# Editing an antibody Fv against a Streptomyces transposase DDE domain-containing protein

The surface that the antibody Fv covered was mostly helical, with basic and hydrophobic side chains on one side and an aspartate, small residues and cysteines on the other. It belonged to a transposase DDE domain-containing protein from Streptomyces. All structures and binding effects described here were computed, and none was measured.

Target sequence: MSATTAELNAAATRVYATYMDHLGACTPCQQMDHCPKGTRLRLSWKRAQGAAIRARLNRRGGAPCGT

Starting design: VH: EVQLVESGGGLVQPGGSLRLSCAASGFTFSGYFMNWVRQAPGKGLEWVGEIMSKEFFYTTHYAESVKGRFTISRDDSKNSLYLQMNSLKTEDTAVYYCARNDGIRGPSGFFIFGLDPWGQGTTVTVSS VL: DIVMTQTPLSLSVTPGQPASISCKSSQSFVRSNRRTYFNWVLQKPGQSPQRLIYEVSNRASGVPDRFSGSGSGTDFTLKISRVEAEDVGVYYCMQDLDNATFGQGTKLEIK

A model of the two together, with the target as the first chain:
């Protein structure tokens, strides 16, 4: 089932908020030495962000090349 | 009513396998991170692992003492959390609890701070 | 891992008297985002653990106001102003910033 671009943006925003809550409390993560959970949260945010970008490009005829 | 109920505990020989289940009700299970925590007889609480929600791509992480032997999974359509335990050792003998943790700010904006609720626990005994 | 160290490991208290439990963490908890991932858990005899205090000082639903939490950085304290019989059990500090870790537990008994 396909999520809309708006839904994916909202999800990415929620993941970012969770990452920022963690970053605000985690001294190593603030110093660019991400702890294990900080690393997982940051990567989840990047994946969610990418999914929203891809959905936006595909919605208006931006079919991925070669796939 | 928010509730977690563990099941699947039992007696197993060292080297054996066992699968625990945790049934959730009374909340939007899919929006939260879920944890397994264990307590050996007469000992304190020890975290086993965590599985994140779908929006975090179900990412898992484990305590070093169980890494490579235990696998956490979830089925959001069944409001269920699972712990597959392989290559069991006598030191895995414990009561196993599932517990809900703060996930993402869901559509309602609601957070859970700390681990709440906890289930009643299911007992795993690894013995010859 | 973030190590949580509790003192004392055992308390024996006369009913009506105060009790205090300390917890030190190996990592400081910064509070810039209004989140401090420090909590207290109570396990009463024969029961599963239950959330007692979250975010340092907030009582969970149903927790009497004789329980209070305080602290910052690496040093945290749980206080019971007047211990009652139903307060017996094991008290754990715990953090959920990274993987959850717990203190060793403090067993509270009535004299």
């Amino acid at each position: 089932m396909s999520a809309t671009t708006a839904e994916l943006n909202a999800a990415a925003t929620r993941v970012y908020a969770t990452y920022m809550d963690h970053l605000g409390a985690c001294t190593p993560c603030q110093q660019m030495d991400h702890c294990p959970k900080g690393t997982r949260l940051r990567l989840s945010w990047k994946r969610a962000q990418g999914a929203a970008i891809r959905a936006r490009l595909n919605r208006r005829g931006g079919a991925p090349c070669g796939t | 009513e928010v509730q977690l109920v563990e099941s699947g505990g039992g007696l197993v020989q060292p080297g054996g396998s066992l699968r625990l289940s945790c049934a959730a009700s009374g909340f939007t299970f899919s929006g939260y991170f879920m944890n397994w925590v264990r307590q050996a007889p007469g000992k304190g609480l020890e975290w086993v692992g965590e599985i994140m929600s779908k929006e975090f791509f179900y990412t898992t992480h484990y305590a070093e003492s169980v890494k490579g032997r235990f696998t956490i999974s979830r089925d959001d359509s069944k409001n269920s959390l699972y712990l597959q335990m392989n290559s069991l050792k006598t030191e895995d003998t414990a009561v196993y609890y599932c517990a809900r943790n703060d996930g993402i700010r869901g559509p309602s904006g609601f957070f859970i701070f700390g681990l709440d609720p906890w289930g009643q626990g299911t007992t795993v005994t690894v013995s010859s | 891992d973030i190590v949580m160290t509790q003192t004392p490991l055992s308390l024996s208290v006369t009913p009506g008297q105060p009790a205090s439990i300390s917890c030190k963490s190996s990592q400081s908890f910064v509070r810039s985002n209004r989140r401090t991932y420090f909590n207290w858990v109570l396990q009463k005899p024969g029961q599963s653990p239950q959330r007692l205090i979250y975010e340092v000082s907030n009582r969970a639903s149903g927790v009497p106001d004789r329980f209070s939490g305080s602290g910052s950085g690496t040093d945290f304290t749980l206080k019971i102003s007047r211990v009652e019989a139903e307060d017996v059990g094991v008290y754990y500090c715990m953090q959920d910033l990274d993987n959850a870790t717990f203190g060793q537990g403090t067993k509270l008994e009535i004299k």

Binder residues are marked HC (heavy chain) or LC (light chain), and numbering is sequential along each chain, without an antibody scheme. In the starting model, CDR-H2 lay across the target's helices, including K37, R40, L41 and S44. CDR-L1 and CDR-L3 covered much of the target from D21 to P28.

## G to E at HC position 106

HC G106, in CDR-H3, only grazed target R14. With glutamate in its place, the mutant ranked lower than the starting design and was dropped.

The glutamate also made little contact with R14, but the binder shifted. HC F57 came away from target S44, and LC S32 and N33 lost their hydrogen bonds to the target backbone. The loop may have had trouble accommodating a long, charged side chain.

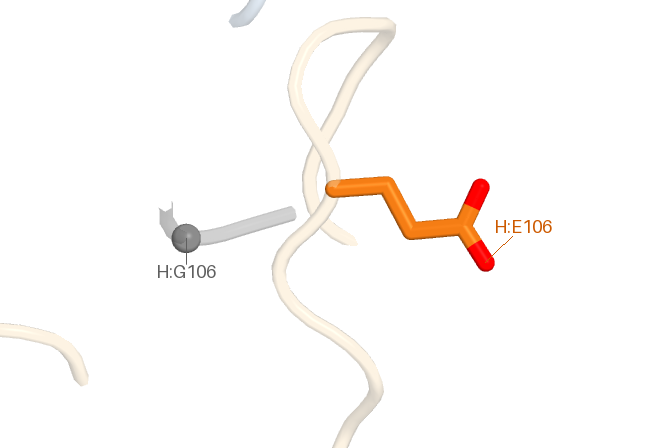
G to E at HC position 106, with the old binder laid onto the new pose, the old residue gray and the new orange; target residues, blue in close-ups, are too distant to appear. The close-ups each come from a single predicted structure, whose polar contacts are dashed; the text follows the consensus of the predictions, so the two can differ.

## G to S at HC position 106

The same glycine, at the fringe of target R14, was next changed to serine. The modelled interface improved, and this mutant became the working design.

Serine itself hardly reached R14, but nearby HC F111 now rested against target A17. The benefit was probably indirect: a small side chain can restrict a flexible loop without the bulk or charge of glutamate.

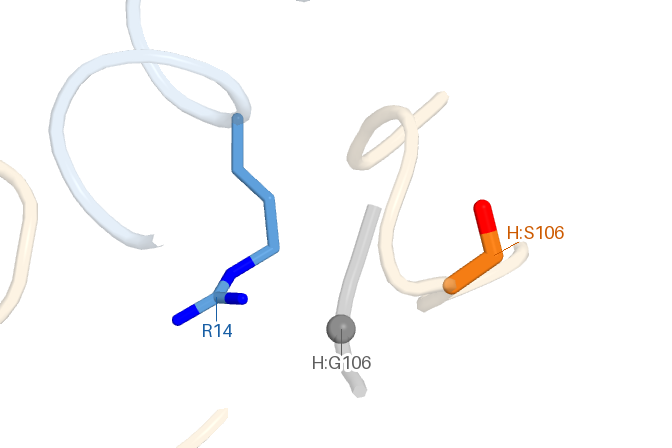
G to S at HC position 106, beside target R14.

## T to W at HC position 59

In the working design, HC T59 of CDR-H2 hydrogen-bonded through its backbone to target R40. Tryptophan here was predicted to boost binding, and the edit was carried forward alongside HC S106.

The new side chain lay against target R40 and L43 and formed a hydrogen bond with S44, while HC F33 gained contact with target K37. Tryptophan likely suited the site because its broad ring can cover nonpolar atoms while its NH donates a hydrogen bond.

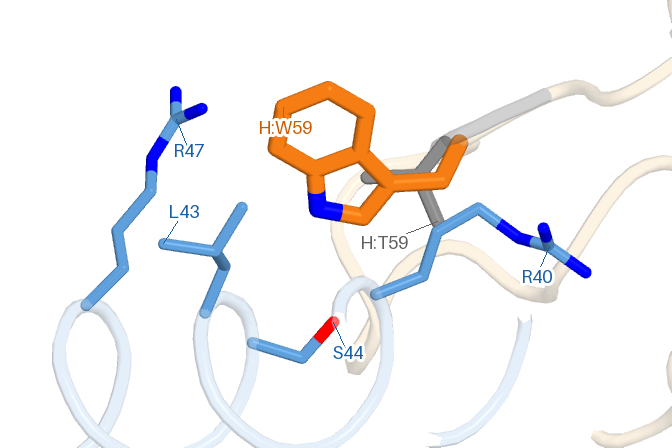
T to W at HC position 59, with target R40, L43, S44 and R47.

## D to M at LC position 98

LC D98, in CDR-L3, sat against target C35 and hydrogen-bonded to the backbone of K37. When it became methionine, computed binding went down, so the aspartate stayed.

Methionine touched target P28 and C35 but lacked the hydrogen bond. HC H61 gained contact with target K37 as HC F33 lost it, and the salt bridge from HC E50 to target R40 disappeared. The added nonpolar contact apparently could not repay the polar losses.

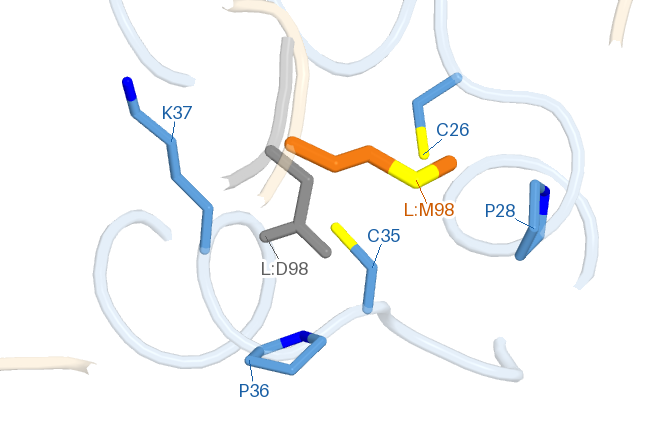
D to M at LC position 98, with target P28, C35 and K37 among the residues shown.

## R to Y at LC position 35

LC R35, in CDR-L1, leaned on target D21 and formed a salt bridge with it. The tyrosine mutant ranked far lower than the working design.

Tyrosine found no stable partner, the binder moved, and HC F111 left target A17. A neutral ring cannot replace a charge pair, which probably helped hold the binder in position.

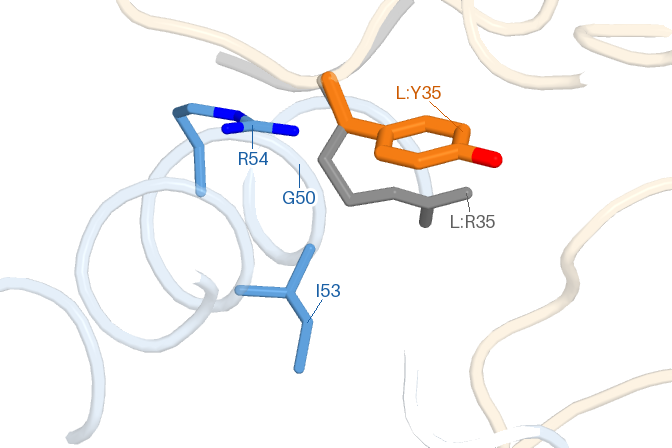
R to Y at LC position 35, with the old binder laid onto the new pose and target G50, I53 and R54 drawn.

## E to W at HC position 50

HC E50, in CDR-H2, made salt bridges with target K37 and R40. Replacing it with tryptophan was predicted to impair binding severely.

The mutant could not be placed reliably on the target, so its contacts were unknown. Removing the negative charge and adding bulk beside these basic residues were both plausible causes.

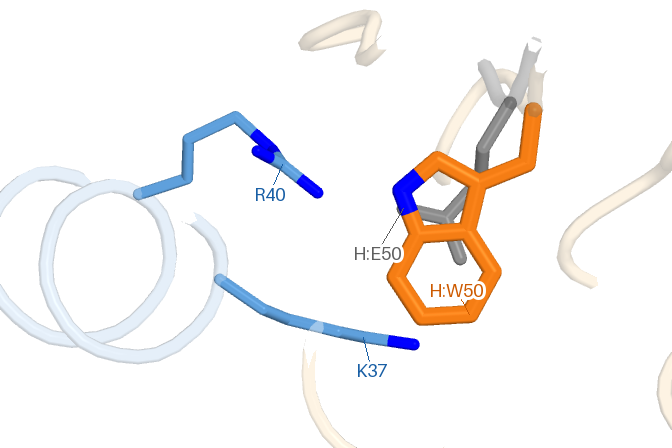
E to W at HC position 50, laid onto the earlier pose beside target K37 and R40.

## R to W at HC position 105

HC R105, in CDR-H3, lay against target R14 despite their shared positive charge. With tryptophan there, the modelled interface deteriorated sharply.

Tryptophan still touched R14, and the like-charge pairing was gone, so the contacts did not explain the result. Removing an apparent repulsion was no guarantee of a better design.

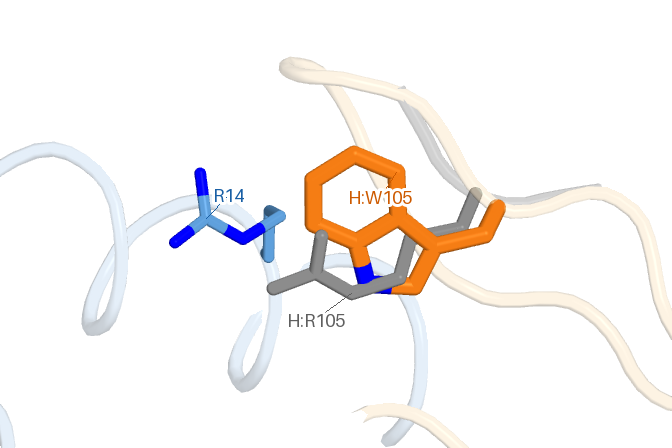
R to W at HC position 105, next to target R14.

## F to R at HC position 57

The ring of HC F57, in CDR-H2, covered target S44, R47 and A48. Computed binding went down steeply when arginine replaced it.

No dependable model of the complex emerged. The edit probably gave up a flat, nonpolar contact with the helix while bringing a positive charge close to target R47.

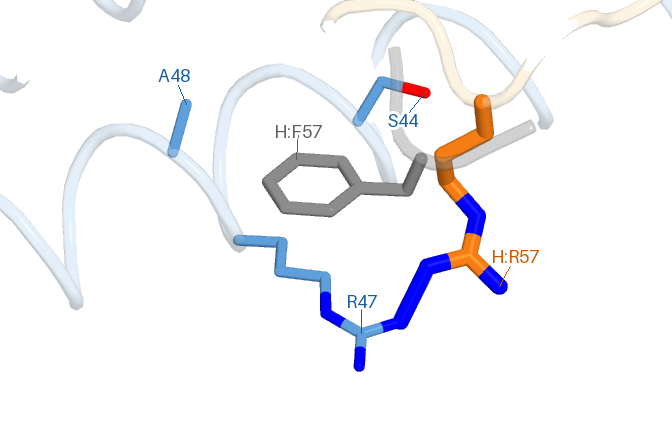
F to R at HC position 57, with target S44, R47 and A48.

## L to D at LC position 97

LC L97, in CDR-L3, nestled against target H22, A25 and C26, and its backbone hydrogen-bonded to H22. An edit to aspartate was predicted to diminish binding greatly.

The binder's placement became uncertain. Aspartate is shorter than leucine and costly to remove from water, which likely made it a poor match for this largely nonpolar patch.

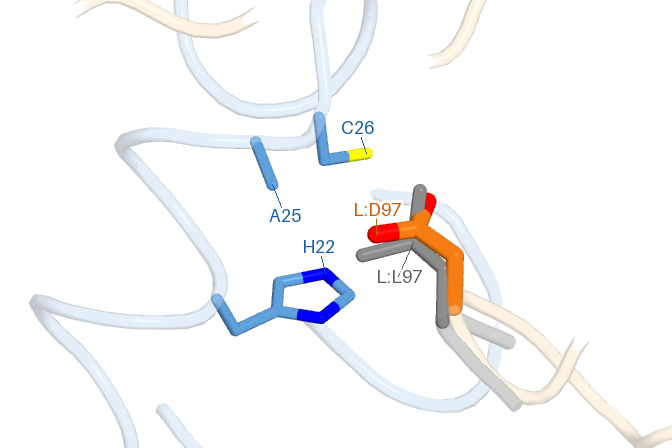
L to D at LC position 97, laid onto the earlier pose with target H22, A25 and C26.

## S to Y at LC position 28

LC S28, in CDR-L1, only brushed target A25 and T27. The tyrosine mutant ranked about the same, and the working design kept its serine.

Tyrosine made just a glancing contact with A25. At this edge of the interface, the larger ring presumably remained mostly in solvent.

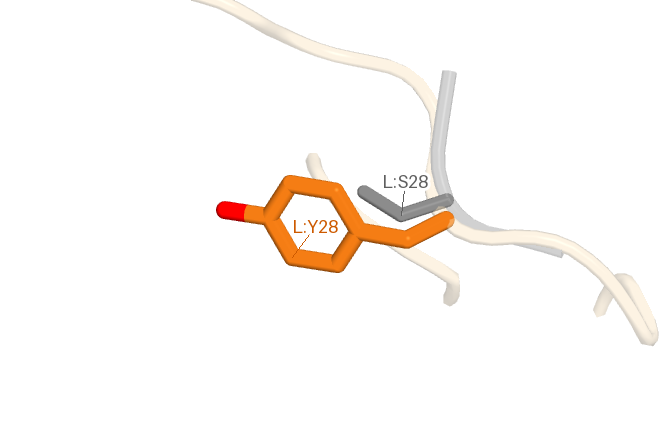
S to Y at LC position 28, with no target residue near enough to draw.

## R to K at HC position 105

HC R105, still resting on target R14, was changed to lysine, which preserved its charge. This mutant ranked lower.

Lysine had no consistent contact with the target. Together with the tryptophan result, this suggested that neither positive charge nor a flat surface sufficed alone. Arginine offers both, and its guanidinium group can stack on that of another arginine.

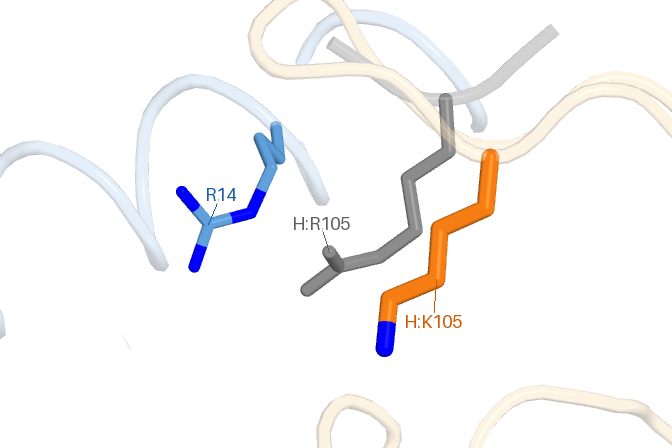
R to K at HC position 105, shown with target R14.

## F to H at HC position 110

HC F110, in CDR-H3, used its backbone to hydrogen-bond with target T18. Histidine at this position made the modelled interface deteriorate greatly.

It held no lasting target contact, the binder shifted, and HC F111 lost its hold on target A17. Because the lost hydrogen bond came from the backbone, the phenyl ring may have acted by supporting the loop's shape, a role that the more polar histidine filled poorly.

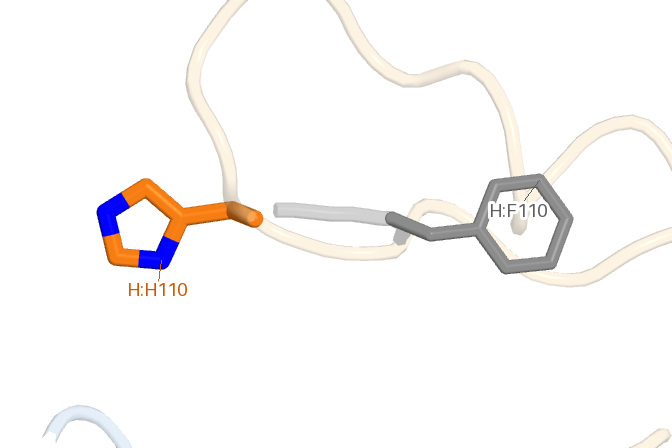
F to H at HC position 110, with the old binder laid onto the new pose and no target residue in drawing range.

## F to T at HC position 110

Threonine was then tried in place of the same phenylalanine, whose backbone bonded to target T18. The edit was predicted to impair binding, though less than histidine had.

The bond to T18 and the contact between HC F111 and target A17 were again lost. Both mutants fitted the idea that the loop depended on a large hydrophobic residue here.

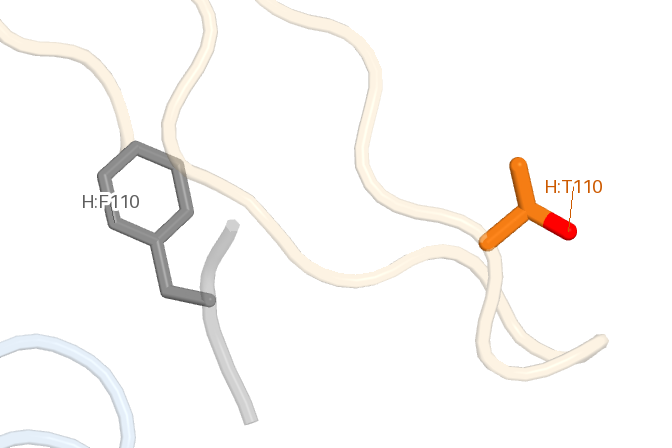
F to T at HC position 110, with the old binder laid onto the new pose and no target residue close enough to show.

## R to D at LC position 35

This edit reversed the charge of LC R35, the salt-bridge partner of target D21. Computed binding went far down.

Aspartate made no stable target contact, and the binder adopted a different pose. Repulsion from D21 may have contributed, but neutral tyrosine had also fared badly, pointing to the missing salt bridge as the shared cause.

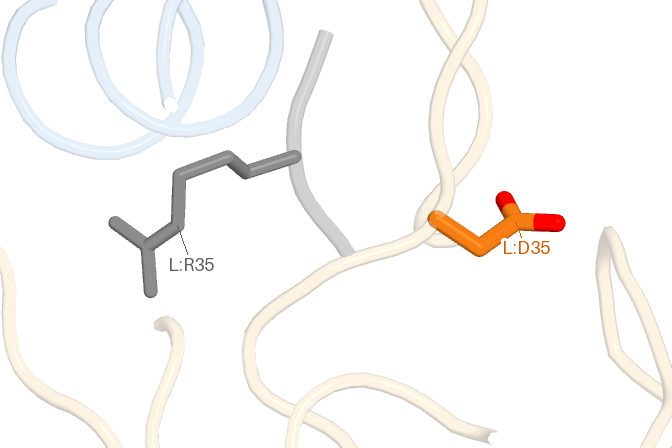
R to D at LC position 35, with the old binder laid onto the new pose and no target residue near enough to appear.

## D to R at LC position 98

LC D98, which touched target C35 and bonded to the backbone of K37, was replaced with arginine. The mutant ranked far below the working design.

Its position on the target could not be modelled with confidence. Like methionine, arginine lacks the carboxylate that probably accepted the hydrogen bond. Its positive charge near target K37 and R40 may explain the larger penalty.

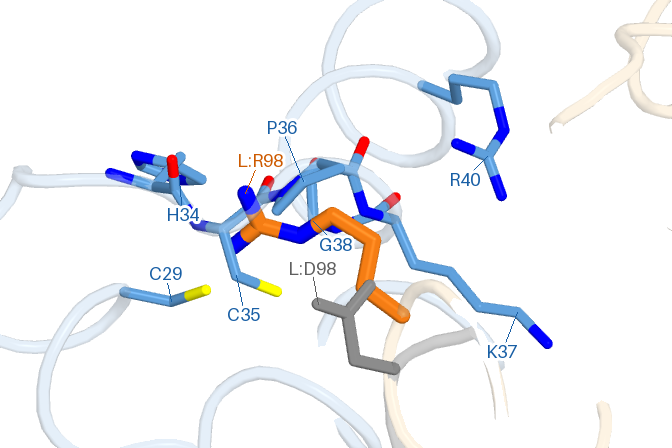
D to R at LC position 98, laid onto the earlier pose near target residues including C35, K37 and R40.

## The final design and what the target favors

The best design carried G to S at HC position 106 and T to W at HC position 59. It ranked far higher than the start, and its interface was predicted with confidence.

Final design: VH: EVQLVESGGGLVQPGGSLRLSCAASGFTFSGYFMNWVRQAPGKGLEWVGEIMSKEFFYWTHYAESVKGRFTISRDDSKNSLYLQMNSLKTEDTAVYYCARNDGIRSPSGFFIFGLDPWGQGTTVTVSS VL: DIVMTQTPLSLSVTPGQPASISCKSSQSFVRSNRRTYFNWVLQKPGQSPQRLIYEVSNRASGVPDRFSGSGSGTDFTLKISRVEAEDVGVYYCMQDLDNATFGQGTKLEIK

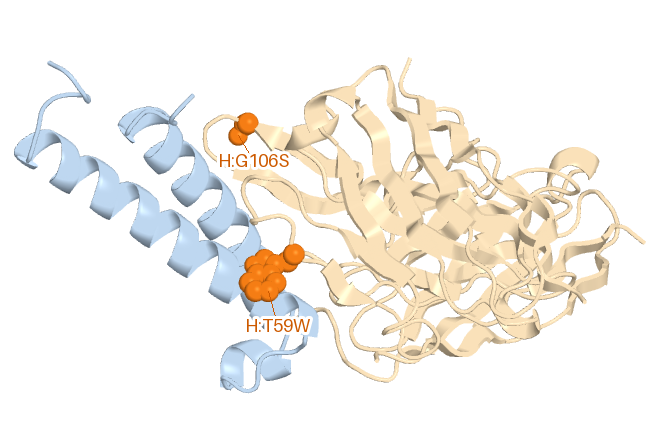
The final complex, with the target pale blue, the binder pale orange, and the side chains of HC S106 and HC W59 as orange spheres.

The predictions favored charge pairs between HC E50 and target K37 and R40, and between LC R35 and target D21, along with the hydrogen bond from LC D98 to the target's K37 backbone. They also favored aromatic rings at HC 57 and 59 over the target helix from R40 to A48, and hydrophobic LC L97 against target H22, A25 and C26. In CDR-H3, they preferred arginine at HC 105, a small serine at HC 106 and phenylalanine at HC 110, the last two probably for loop shape.

The models argued against removing or reversing the paired charges, putting charge into the nonpolar contacts, and assuming that a similar side chain would serve in CDR-H3. Added bulk was favored at HC 59, where it gained both packing and a hydrogen bond, but brought no predicted benefit at the rim at LC 28.